Nanobody variants against a bifunctional cobinamide enzyme

The target was the bifunctional adenosylcobinamide kinase/adenosylcobinamide-phosphate guanylyltransferase of Metabacillus fastidiosus: MHFVCGGAFQGKKKWVKSFYKLDDEQCRCFNGYSELVFPDLSSCNGIVIIEGIEMMIQSFGSVNARQEFRSILEQWMDWILSSVQNKLIIIGCEIGMGIVPLEKENRVWRDIVGWCYQDIAARASRVDKVWCGLAERLK

The starting binder was a 117-residue nanobody: EVQLVESGGGLVQPGGSLTLSCAASGFTFSSYVMAWYRQAPGKKRELVAFILISGSIFYMDSVKGRFTISRDNAKNSVYLQMNSLRAEDTAVYYCAAVNNRLFYMSWGQGTLVTVSS

Here is the predicted structure of the unmutated complex.
Amino acid sequence: MHFVCGGAFQGKKKWVKSFYKLDDEQCRCFNGYSELVFPDLSSCNGIVIIEGIEMMIQSFGSVNARQEFRSILEQWMDWILSSVQNKLIIIGCEIGMGIVPLEKENRVWRDIVGWCYQDIAARASRVDKVWCGLAERLK
Amino acid sequence: EVQLVESGGGLVQPGGSLTLSCAASGFTFSSYVMAWYRQAPGKKRELVAFILISGSIFYMDSVKGRFTISRDNAKNSVYLQMNSLRAEDTAVYYCAAVNNRLFYMSWGQGTLVTVSS
């Protein structure tokens, strides 16, 4: 599993496609800004890109969101292990900049997404941060 | 059977206001995240706002401060109050129910909003 993070508009998806040398037709793409649901990968084969993961995480909307997301990660890890052809790339937007939001709900959302990002990074074999179209490998 | 029925669309002048409604049936409404999406002519469907089971609300930047989403669990309904409407808000607006445990979304038929002088 490859986790790619960075701020909004940093060119994360473009960098991923360039890094893996992918055309638009060589991967299955899911976007949390297009649909809020986590994809069921059981019917997929090959390379999957999930972007906007922060939007999908928010759609749980409960204090149990981290545990619910861990269950999703277990299903995706099982899918990765089911075939050598299966690769999962997760793209997440960094929403924490060190500034604490004034609204309590925005603060909770940022913390939950941050904890879920830690859970992704812990399970990923590779982690990159993208800034201005440039990647720094963190894991 | 899940059903979502949007209403309240129409023609409105720039700077005007409109309230969309979505009546839901066939599921336990209070247990679902509800969302509004829109699709402008020739464009992909895009998220507008969603409201969590807890009542917490998220807006896309393009509508923040102008649109208000709300839900009434007693009436199985979700609403979108649209203020300060602009020409770029012209789209078919869709109500959606989000089921992340079964990996699907249920969609309404859409209601057309036209912002034109």
């Amino acid at each position: 599993m490859h986790f790619v993070c960075g701020g909004a508009f940093q060119g994360k998806k473009k960098w991923v496609k360039s890094f893996y040398k992918l055309d638009d037709e060589q991967c299955r793409c899911f976007n949390g800004y297009s649909e809020l649901v986590f994809p069921d990968l059981s019917s997929c084969n090959g390379i999957v890109i999930i972007e906007g993961i922060e939007m999908m995480i928010q759609s749980f909307g409960s204090v149990n969101a981290r545990q619910e997301f861990r269950s999703i990660l277990e299903q995706w890890m099982d899918w990765i292990l089911s075939s050598v052809q299966n690769k999962l790339i997760i793209i997440g937007c960094e929403i924490g900049m060190g500034i604490v939001p004034l609204e309590k709900e925005n603060r909770v959302w940022r913390d939950i997404v941050g904890w879920c990002y830690q859970d992704i990074a812990a399970r990923a074999s590779r982690v990159d941060k993208v800034w201005c179209g440039l990647a720094e490998r963190l894991k | 059977e899940v059903q979502l029925v949007e209403s309240g669309g129409g023609l409105v002048q720039p700077g005007g206001s409109l309230t969309l409604s979505c009546a839901a049936s066939g599921f336990t409404f209070s247990s679902y995240v509800m969302a509004w999406y829109r699709q402008a002519p020739g464009k992909k469907r895009e998220l507008v706002a969603f409201i969590l089971i807890s009542g917490s609300i998220f807006y896309m930047d393009s509508v923040k401060g102008r649109f208000t989403i709300s839900r009434d669990n007693a009436k199985n309904s979700v609403y979108l109050q649209m203020n300060s409407l602009r020409a770029e808000d012209t789209a078919v607006y869709y109500c959606a129910a989000v089921n992340n445990r079964l990996f699907y979304m249920s969609w309404g038929q859409g209601t057309l909003v036209t912002v034109s002088s």

The site centred on a target loop, Tyr33 to Asp40, and a helix carrying Met55 to Phe60, followed by Gly61. The nanobody met the helix mainly with CDR2, and the loop with CDR3 and some framework residues. Numbering is sequential along each chain and follows no antibody scheme.

All structures and binding outcomes here were computed, and none was checked by experiment. Each round introduced mutations into the working design, the best nanobody so far, and was judged against it.

1. The first round paired Phe58Val in CDR2 with Asn99Arg in CDR3. Phe58 had no consistent contact with the target, and Asn99 only grazed target Val37. The pair was predicted to be deleterious and was dropped. The model found no reliable placement for the variant, so contacts could not explain the loss or assign it to either mutation.

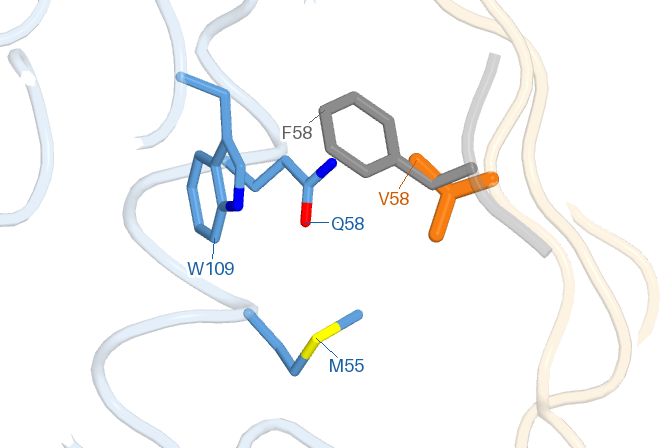
Phe58Val is shown with target Met55, Gln58 and Trp109, with the old side chain in gray, the new one in orange and target residues in blue. These views use one predicted model apiece and draw its polar contacts as dashes; the description keeps to bonds found in a majority of the models.

2. Phe50Ser and Phe58Leu in CDR2 came with Arg101Tyr in CDR3. The Phe50 ring lay against target Leu36, Met55 and Gln58, Phe58 had no regular partner, and Arg101 formed a salt bridge with target Glu68. Computed binding went down sharply. No trustworthy complex emerged. Losing a ring that spanned loop and helix, or losing the charge pair, could each have been costly, but this round did not separate them.

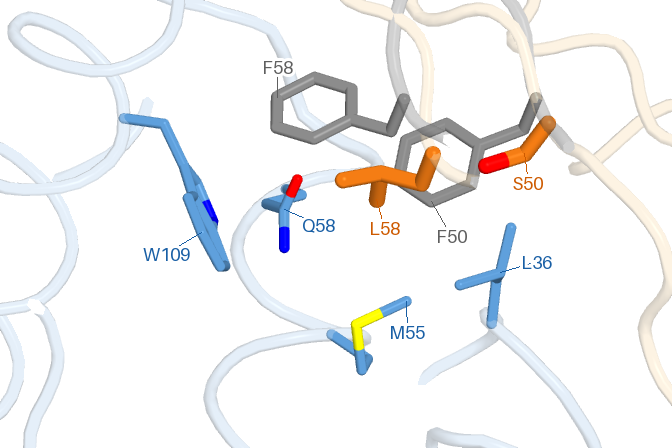
Phe58Leu and Phe50Ser are shown with target Leu36, Met55, Gln58 and Trp109.

3. Ser56Ile in CDR2 was combined with Arg101Gln and Tyr104Trp in CDR3. Ser56 brushed target Glu105, Arg101 paired with target Glu68, and Tyr104 just reached target Val37. By the model, the variant was less likely to bind. Ile56 and Trp104 stayed marginal, while Gln101 held target Glu68 by a hydrogen bond. Trading a salt bridge for a neutral interaction was a plausible cause, though the other mutations may have contributed.

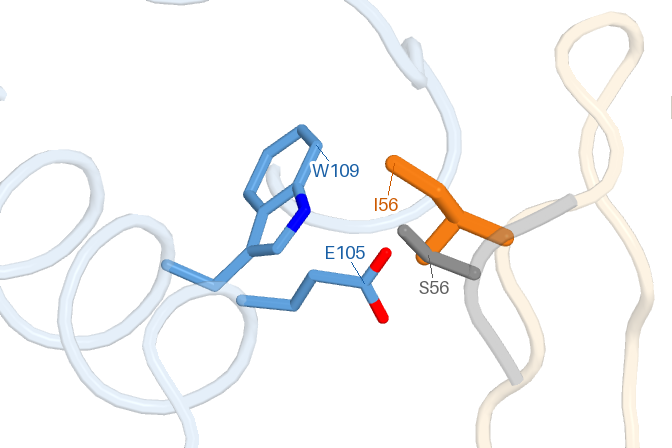
Ser56Ile is shown with target Glu105 and Trp109.

4. Phe103Leu was tried alone in CDR3, where the ring rested on target Phe38, Pro39, Asp40 and Ile72. It was predicted to be neutral, and the starting sequence remained the working design. Leucine kept only the contacts with target Phe38 and Asp40, which suggested that the ring's extra reach added little.

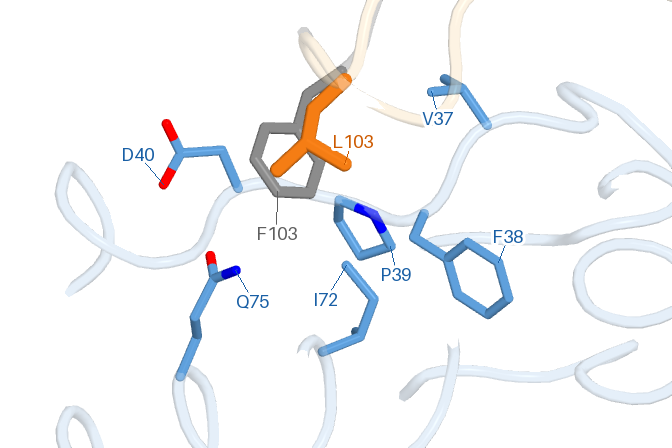
Phe103Leu is shown with target Phe38, Pro39, Asp40 and Ile72.

5. Leu52Thr changed a CDR2 residue that sat against target Ser59 and Gly61, at the end of the helix. Computed binding went up, and the variant became the working design. Threonine kept the same partners, and binder Phe50 now also reached target Ser59. A smaller, more polar side chain probably suited this serine and glycine surface, which offered a leucine little hydrophobic cover.

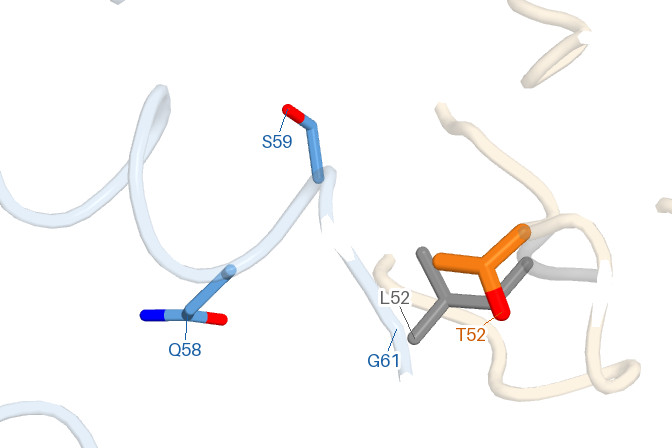
Leu52Thr is shown with target Gln58, Ser59 and Gly61.

6. Phe50Gly removed the CDR2 side chain that now touched target Leu36, Gln58 and Ser59. The mutation was predicted to be strongly deleterious. The nanobody could no longer be placed with confidence, and this time a single change was responsible. Glycine presumably left a gap between target loop and helix, and may also have loosened the binder's own strand.

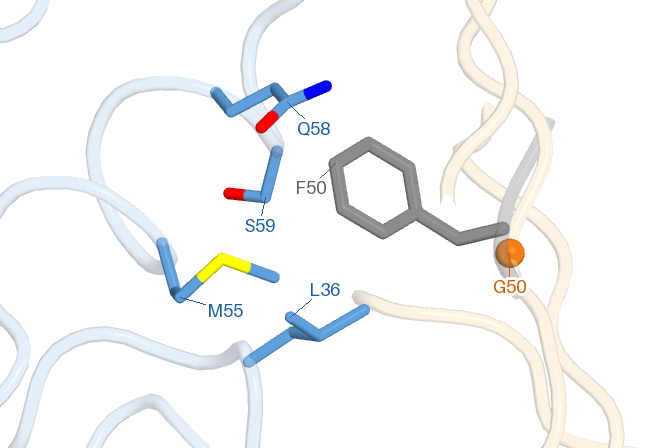
Phe50Gly is shown with target Leu36, Met55, Gln58 and Ser59.

7. This round brought together Phe50Leu, Ser56Val and, in CDR3, Met105Phe. Phe50 covered target Leu36, Gln58 and Ser59, Ser56 skimmed target Gly61 and Trp109, and Met105 lay along target Glu35 and Val37. The model made this variant far less likely to bind. There was no dependable structure to inspect. All the replacements were hydrophobic, hinting that shape mattered as well as greasiness, but none could be blamed individually.

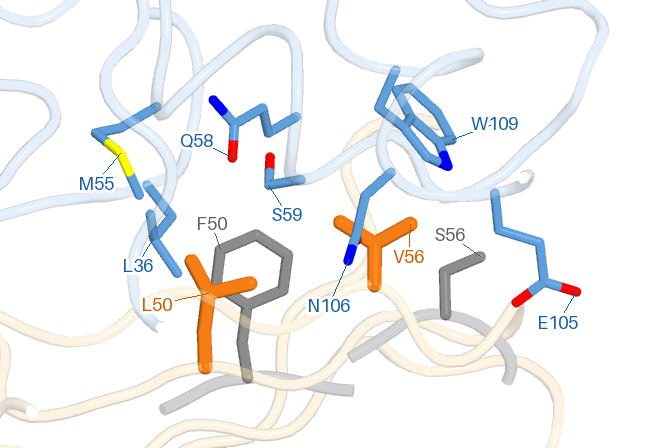
Phe50Leu and Ser56Val are shown with target Leu36, Met55, Gln58, Ser59 and Trp109.

8. Ser54Asp in CDR2 was paired with Phe103Leu. Ser54 hydrogen-bonded to the backbone of target Gly61, and Phe103 contacted target Phe38, Pro39, Asp40 and Gln75. The pair was predicted to be beneficial, and both mutations were carried forward. Asp54 bonded to the backbone of target Ser62 and Val63 and to the Ser62 side chain, while Leu103 sat on target Phe38 and Asp40. Since Phe103Leu had been neutral in round 4, the aspartate was the likelier source of the gain. A carboxylate is a good acceptor for exposed backbone amides and a serine hydroxyl.

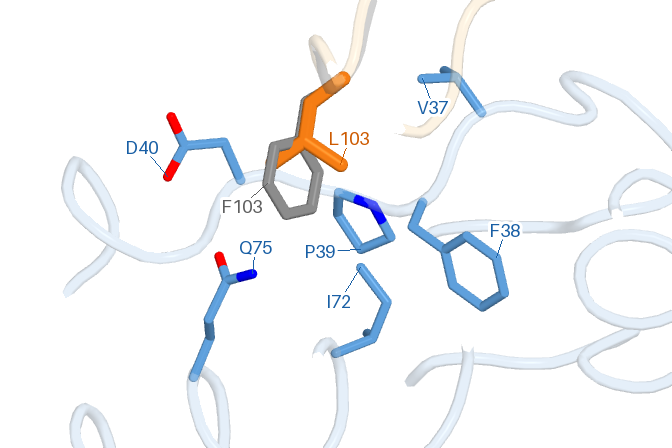
Phe103Leu is shown with target Phe38, Pro39, Asp40 and Gln75.

9. Val33Thr in CDR1 joined Val98Tyr and Leu103Arg in CDR3. Val33 lightly touched target Leu36 and Ser59, Val98 leaned on target Leu36 and Val37, and Leu103 met target Phe38 and Asp40. Computed binding fell steeply. Yet Thr33 gained a hydrogen bond to the backbone of target Ser59, Tyr98 reached that same serine, and Arg103 bonded to target Gln75 and the backbone of Phe38 and Pro39. Elsewhere, binder Leu47 came off target Leu36, and binder Asp54 and Asn100 lost their backbone bonds to target Val63 and Leu36, respectively. The larger side chains may have shifted the nanobody, making new contacts at the expense of established ones.

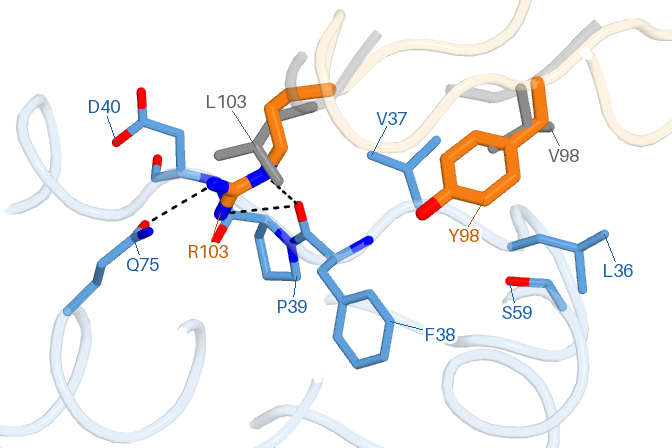
Leu103Arg and Val98Tyr are shown with target Leu36 through Asp40, Ser59 and Gln75.

10. Tyr104Thr replaced a CDR3 ring that had only a glancing contact with target Val37. Computed binding was essentially unchanged, and the mutation was not kept in this round. Threonine was equally peripheral, so the position seemed to ask little of its side chain. Binder Asp54 lost its bond to the backbone of target Val63 without evident cost.

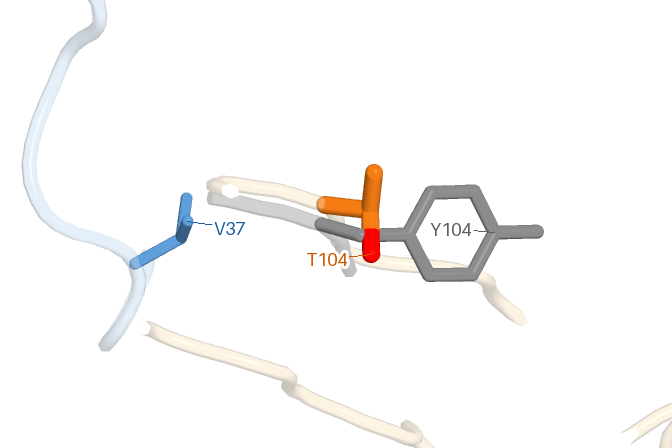
Tyr104Thr is shown with target Val37.

11. Ser56Asn and Phe58Leu were tried with Asn100Ile in CDR3. Ser56 grazed target Gly61 and Ser62, and Phe58 by now rested on target Met55 and Gln58. Asn100 nestled against target Val37, Phe38 and Phe60, hydrogen-bonding to target Ser59 and the backbone of Leu36 and Phe38. The combination was predicted to be deleterious. Asn56 picked up target Trp109 and Leu58 kept the old partners, but Ile100 retained only target Phe60, and binder Tyr37, Asp54 and Val98 also shed contacts. The likeliest culprit was isoleucine, whose side chain cannot form hydrogen bonds.

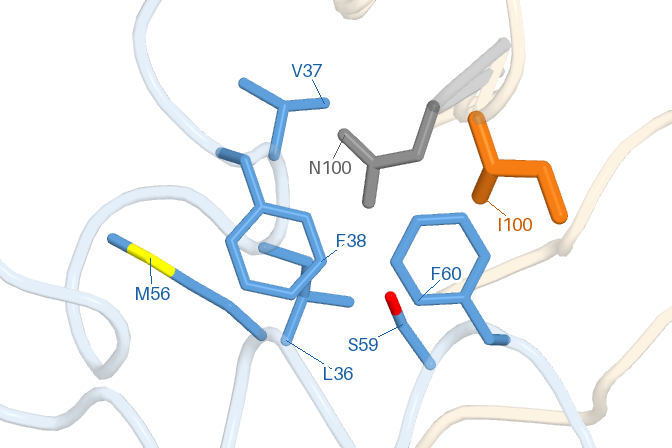
Asn100Ile is shown with target Leu36, Val37, Phe38, Ser59 and Phe60.

12. Val98Thr and Asn100Val both lay in CDR3, where Val98 touched target Leu36 and Val37, and Asn100 linked the target loop's backbone to Ser59 on the helix. The resulting nanobody was less likely to bind, by the model. Thr98 kept only target Val37 and Val100 only target Phe60, while binder Tyr37, Leu103 and Met105 lost contacts along the loop. Neither mutation was isolated, but the resemblance to round 11 pointed to a need for polar bonding at binder position 100.

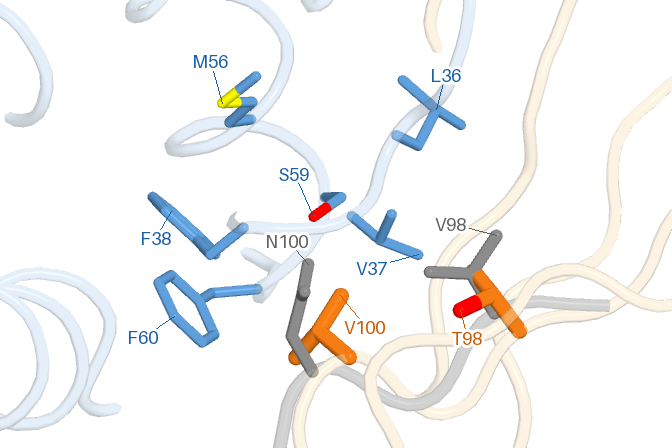
Asn100Val and Val98Thr are shown with target Leu36, Val37, Phe38, Ser59 and Phe60.

13. Asn100Gln lengthened by one methylene the side chain that bonded to target Leu36, Phe38 and Ser59. The change was predicted to be neutral, so the working design stood. Glutamine reproduced both the hydrogen bonds and the packing of asparagine. The amide group apparently mattered more than the exact length of its stalk.

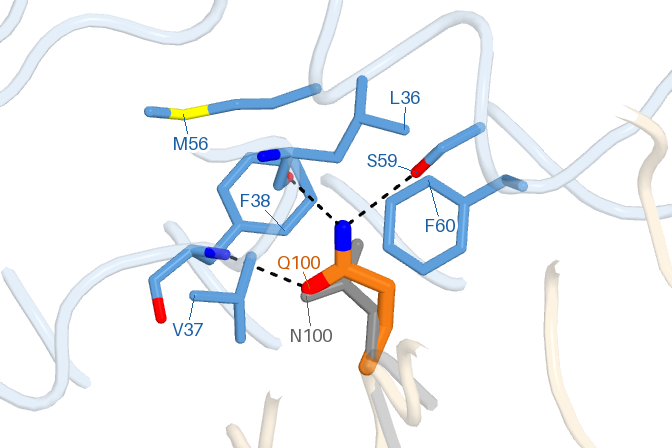
Asn100Gln is shown with target Leu36, Val37, Phe38, Ser59 and Phe60.

14. Asn100Gln and Tyr104Thr returned together with Met105Gln. Asn100 bridged the target loop and helix, Tyr104 brushed target Val37, and Met105 lay across target Glu35 and Val37. Computed binding rose, and all three entered the working design. Gln100 and Thr104 behaved as before. Gln105 preserved the methionine's packing and added hydrogen bonds to the backbone of target Leu36 and Val37. Because the other two mutations had each been neutral alone, the gain probably came from Gln105, which offered similar length with a tip able to satisfy the loop's exposed backbone.

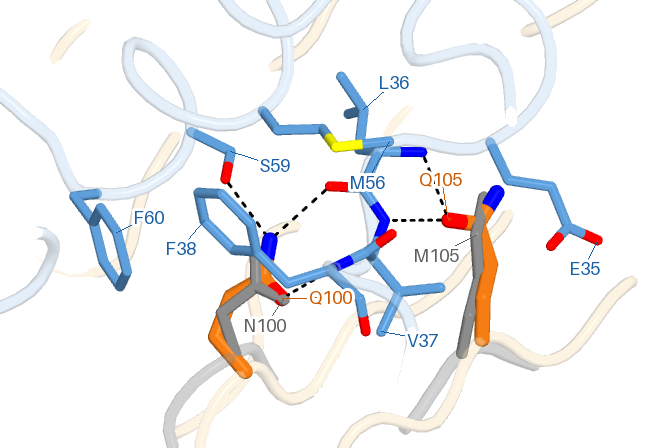
Asn100Gln and Met105Gln are shown with target Glu35 through Phe38, Ser59 and Phe60.

15. Phe50Ile put a branched aliphatic side chain in place of the ring that contacted target Leu36, Gln58 and Ser59. By the model, binding became less likely. Ile50 held target Leu36 but no longer reached the helix, although binder Val33 now met target Ser59. Partial filling of the space would explain why isoleucine cost less than glycine had, yet fell short of phenylalanine.

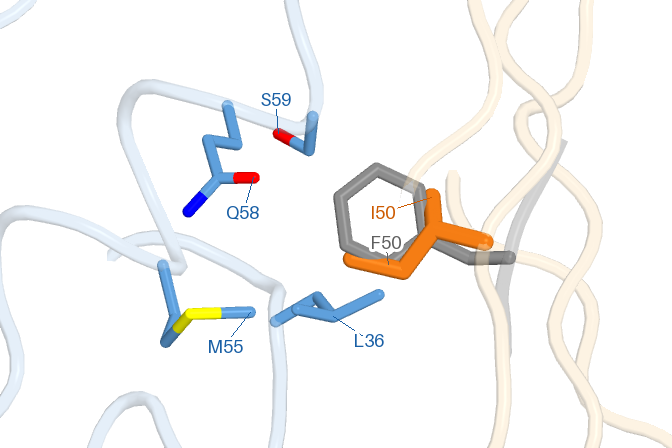
Phe50Ile is shown with target Leu36, Met55, Gln58 and Ser59.

16. Ile57Leu and Phe58Tyr in CDR2 came with Asn99Ser in CDR3. Ile57 and Asn99 skimmed target Trp109 and Val37, respectively, while Phe58 lay on target Met55 and Gln58. The set was predicted to be neutral and was not adopted. Leu57 and Ser99 remained at the margins, Tyr58 kept only target Met55, and binder Met60 lost target Tyr33. This edge of the interface seemed to tolerate conservative changes.

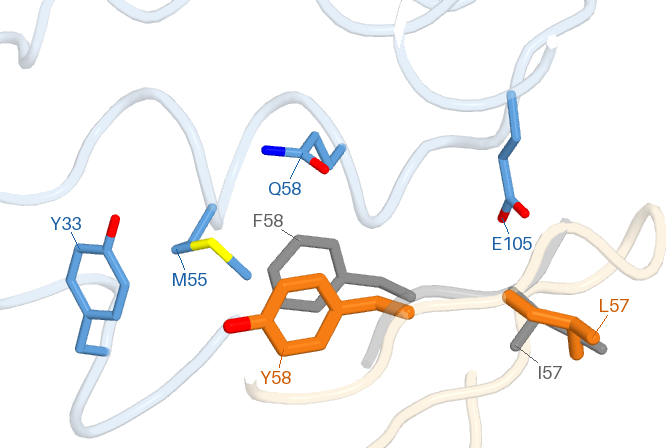
Phe58Tyr and Ile57Leu are shown with target Tyr33, Met55, Gln58 and Glu105.

17. Leu103Met altered the CDR3 residue resting on target Phe38 and Asp40. Computed binding held about level, and leucine stayed. Methionine touched target Pro39 and Asp40 instead, consistent with an accommodating patch that accepted nonpolar side chains of several shapes.

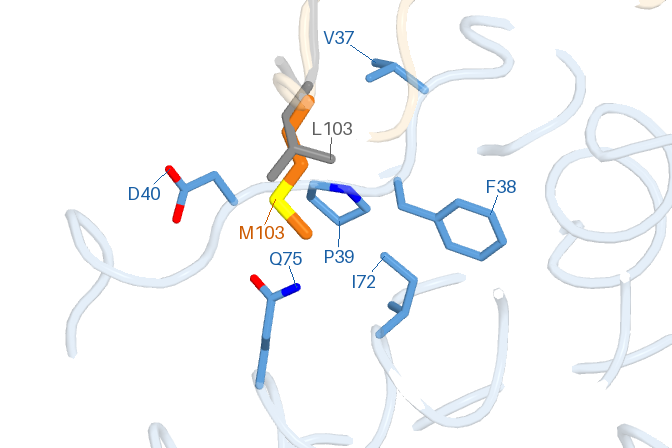
Leu103Met is shown with target Phe38, Pro39 and Asp40.

The best design overall was that of round 14, carrying Leu52Thr, Ser54Asp, Asn100Gln, Phe103Leu, Tyr104Thr and Met105Gln. Its interface was confidently predicted, and by the model it was far more likely to bind than the starting nanobody.

Its sequence was: EVQLVESGGGLVQPGGSLTLSCAASGFTFSSYVMAWYRQAPGKKRELVAFITIDGSIFYMDSVKGRFTISRDNAKNSVYLQMNSLRAEDTAVYYCAAVNQRLLTQSWGQGTLVTVSS

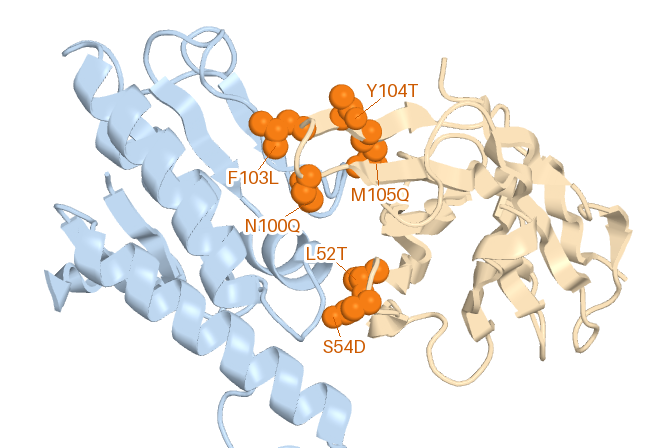
The whole final complex is shown with the target in pale blue, the binder in pale orange and the side chains that differ from the start as orange spheres.

Taken together, the predictions favored an aromatic anchor combined with polar side chains that bonded to the target's backbone. The anchor was binder Phe50, spanning target Leu36 and the helix. Along the target loop, the favored arrangement was an amide at binder position 100, either asparagine or glutamine, and glutamine at 105. Where the helix ended, it was a compact threonine at binder position 52 and an aspartate at 54, facing target Ser62 and Val63. The best design also kept binder Val98 against the loop, Phe58 against the helix and Arg101 paired with target Glu68, though none of these was tested alone. Binder position 103 accepted phenylalanine, leucine or methionine, and 104 took tyrosine or threonine equally well.

The predictions most clearly disfavored replacing the ring at binder position 50 with something smaller. With less certainty, since the mutations came in groups, they also argued against aliphatic residues at 100, loss of the charge at 101, and tyrosine at 98 alongside arginine at 103. Extra hydrogen bonds did not raise computed binding when the existing hold on the target loop slipped.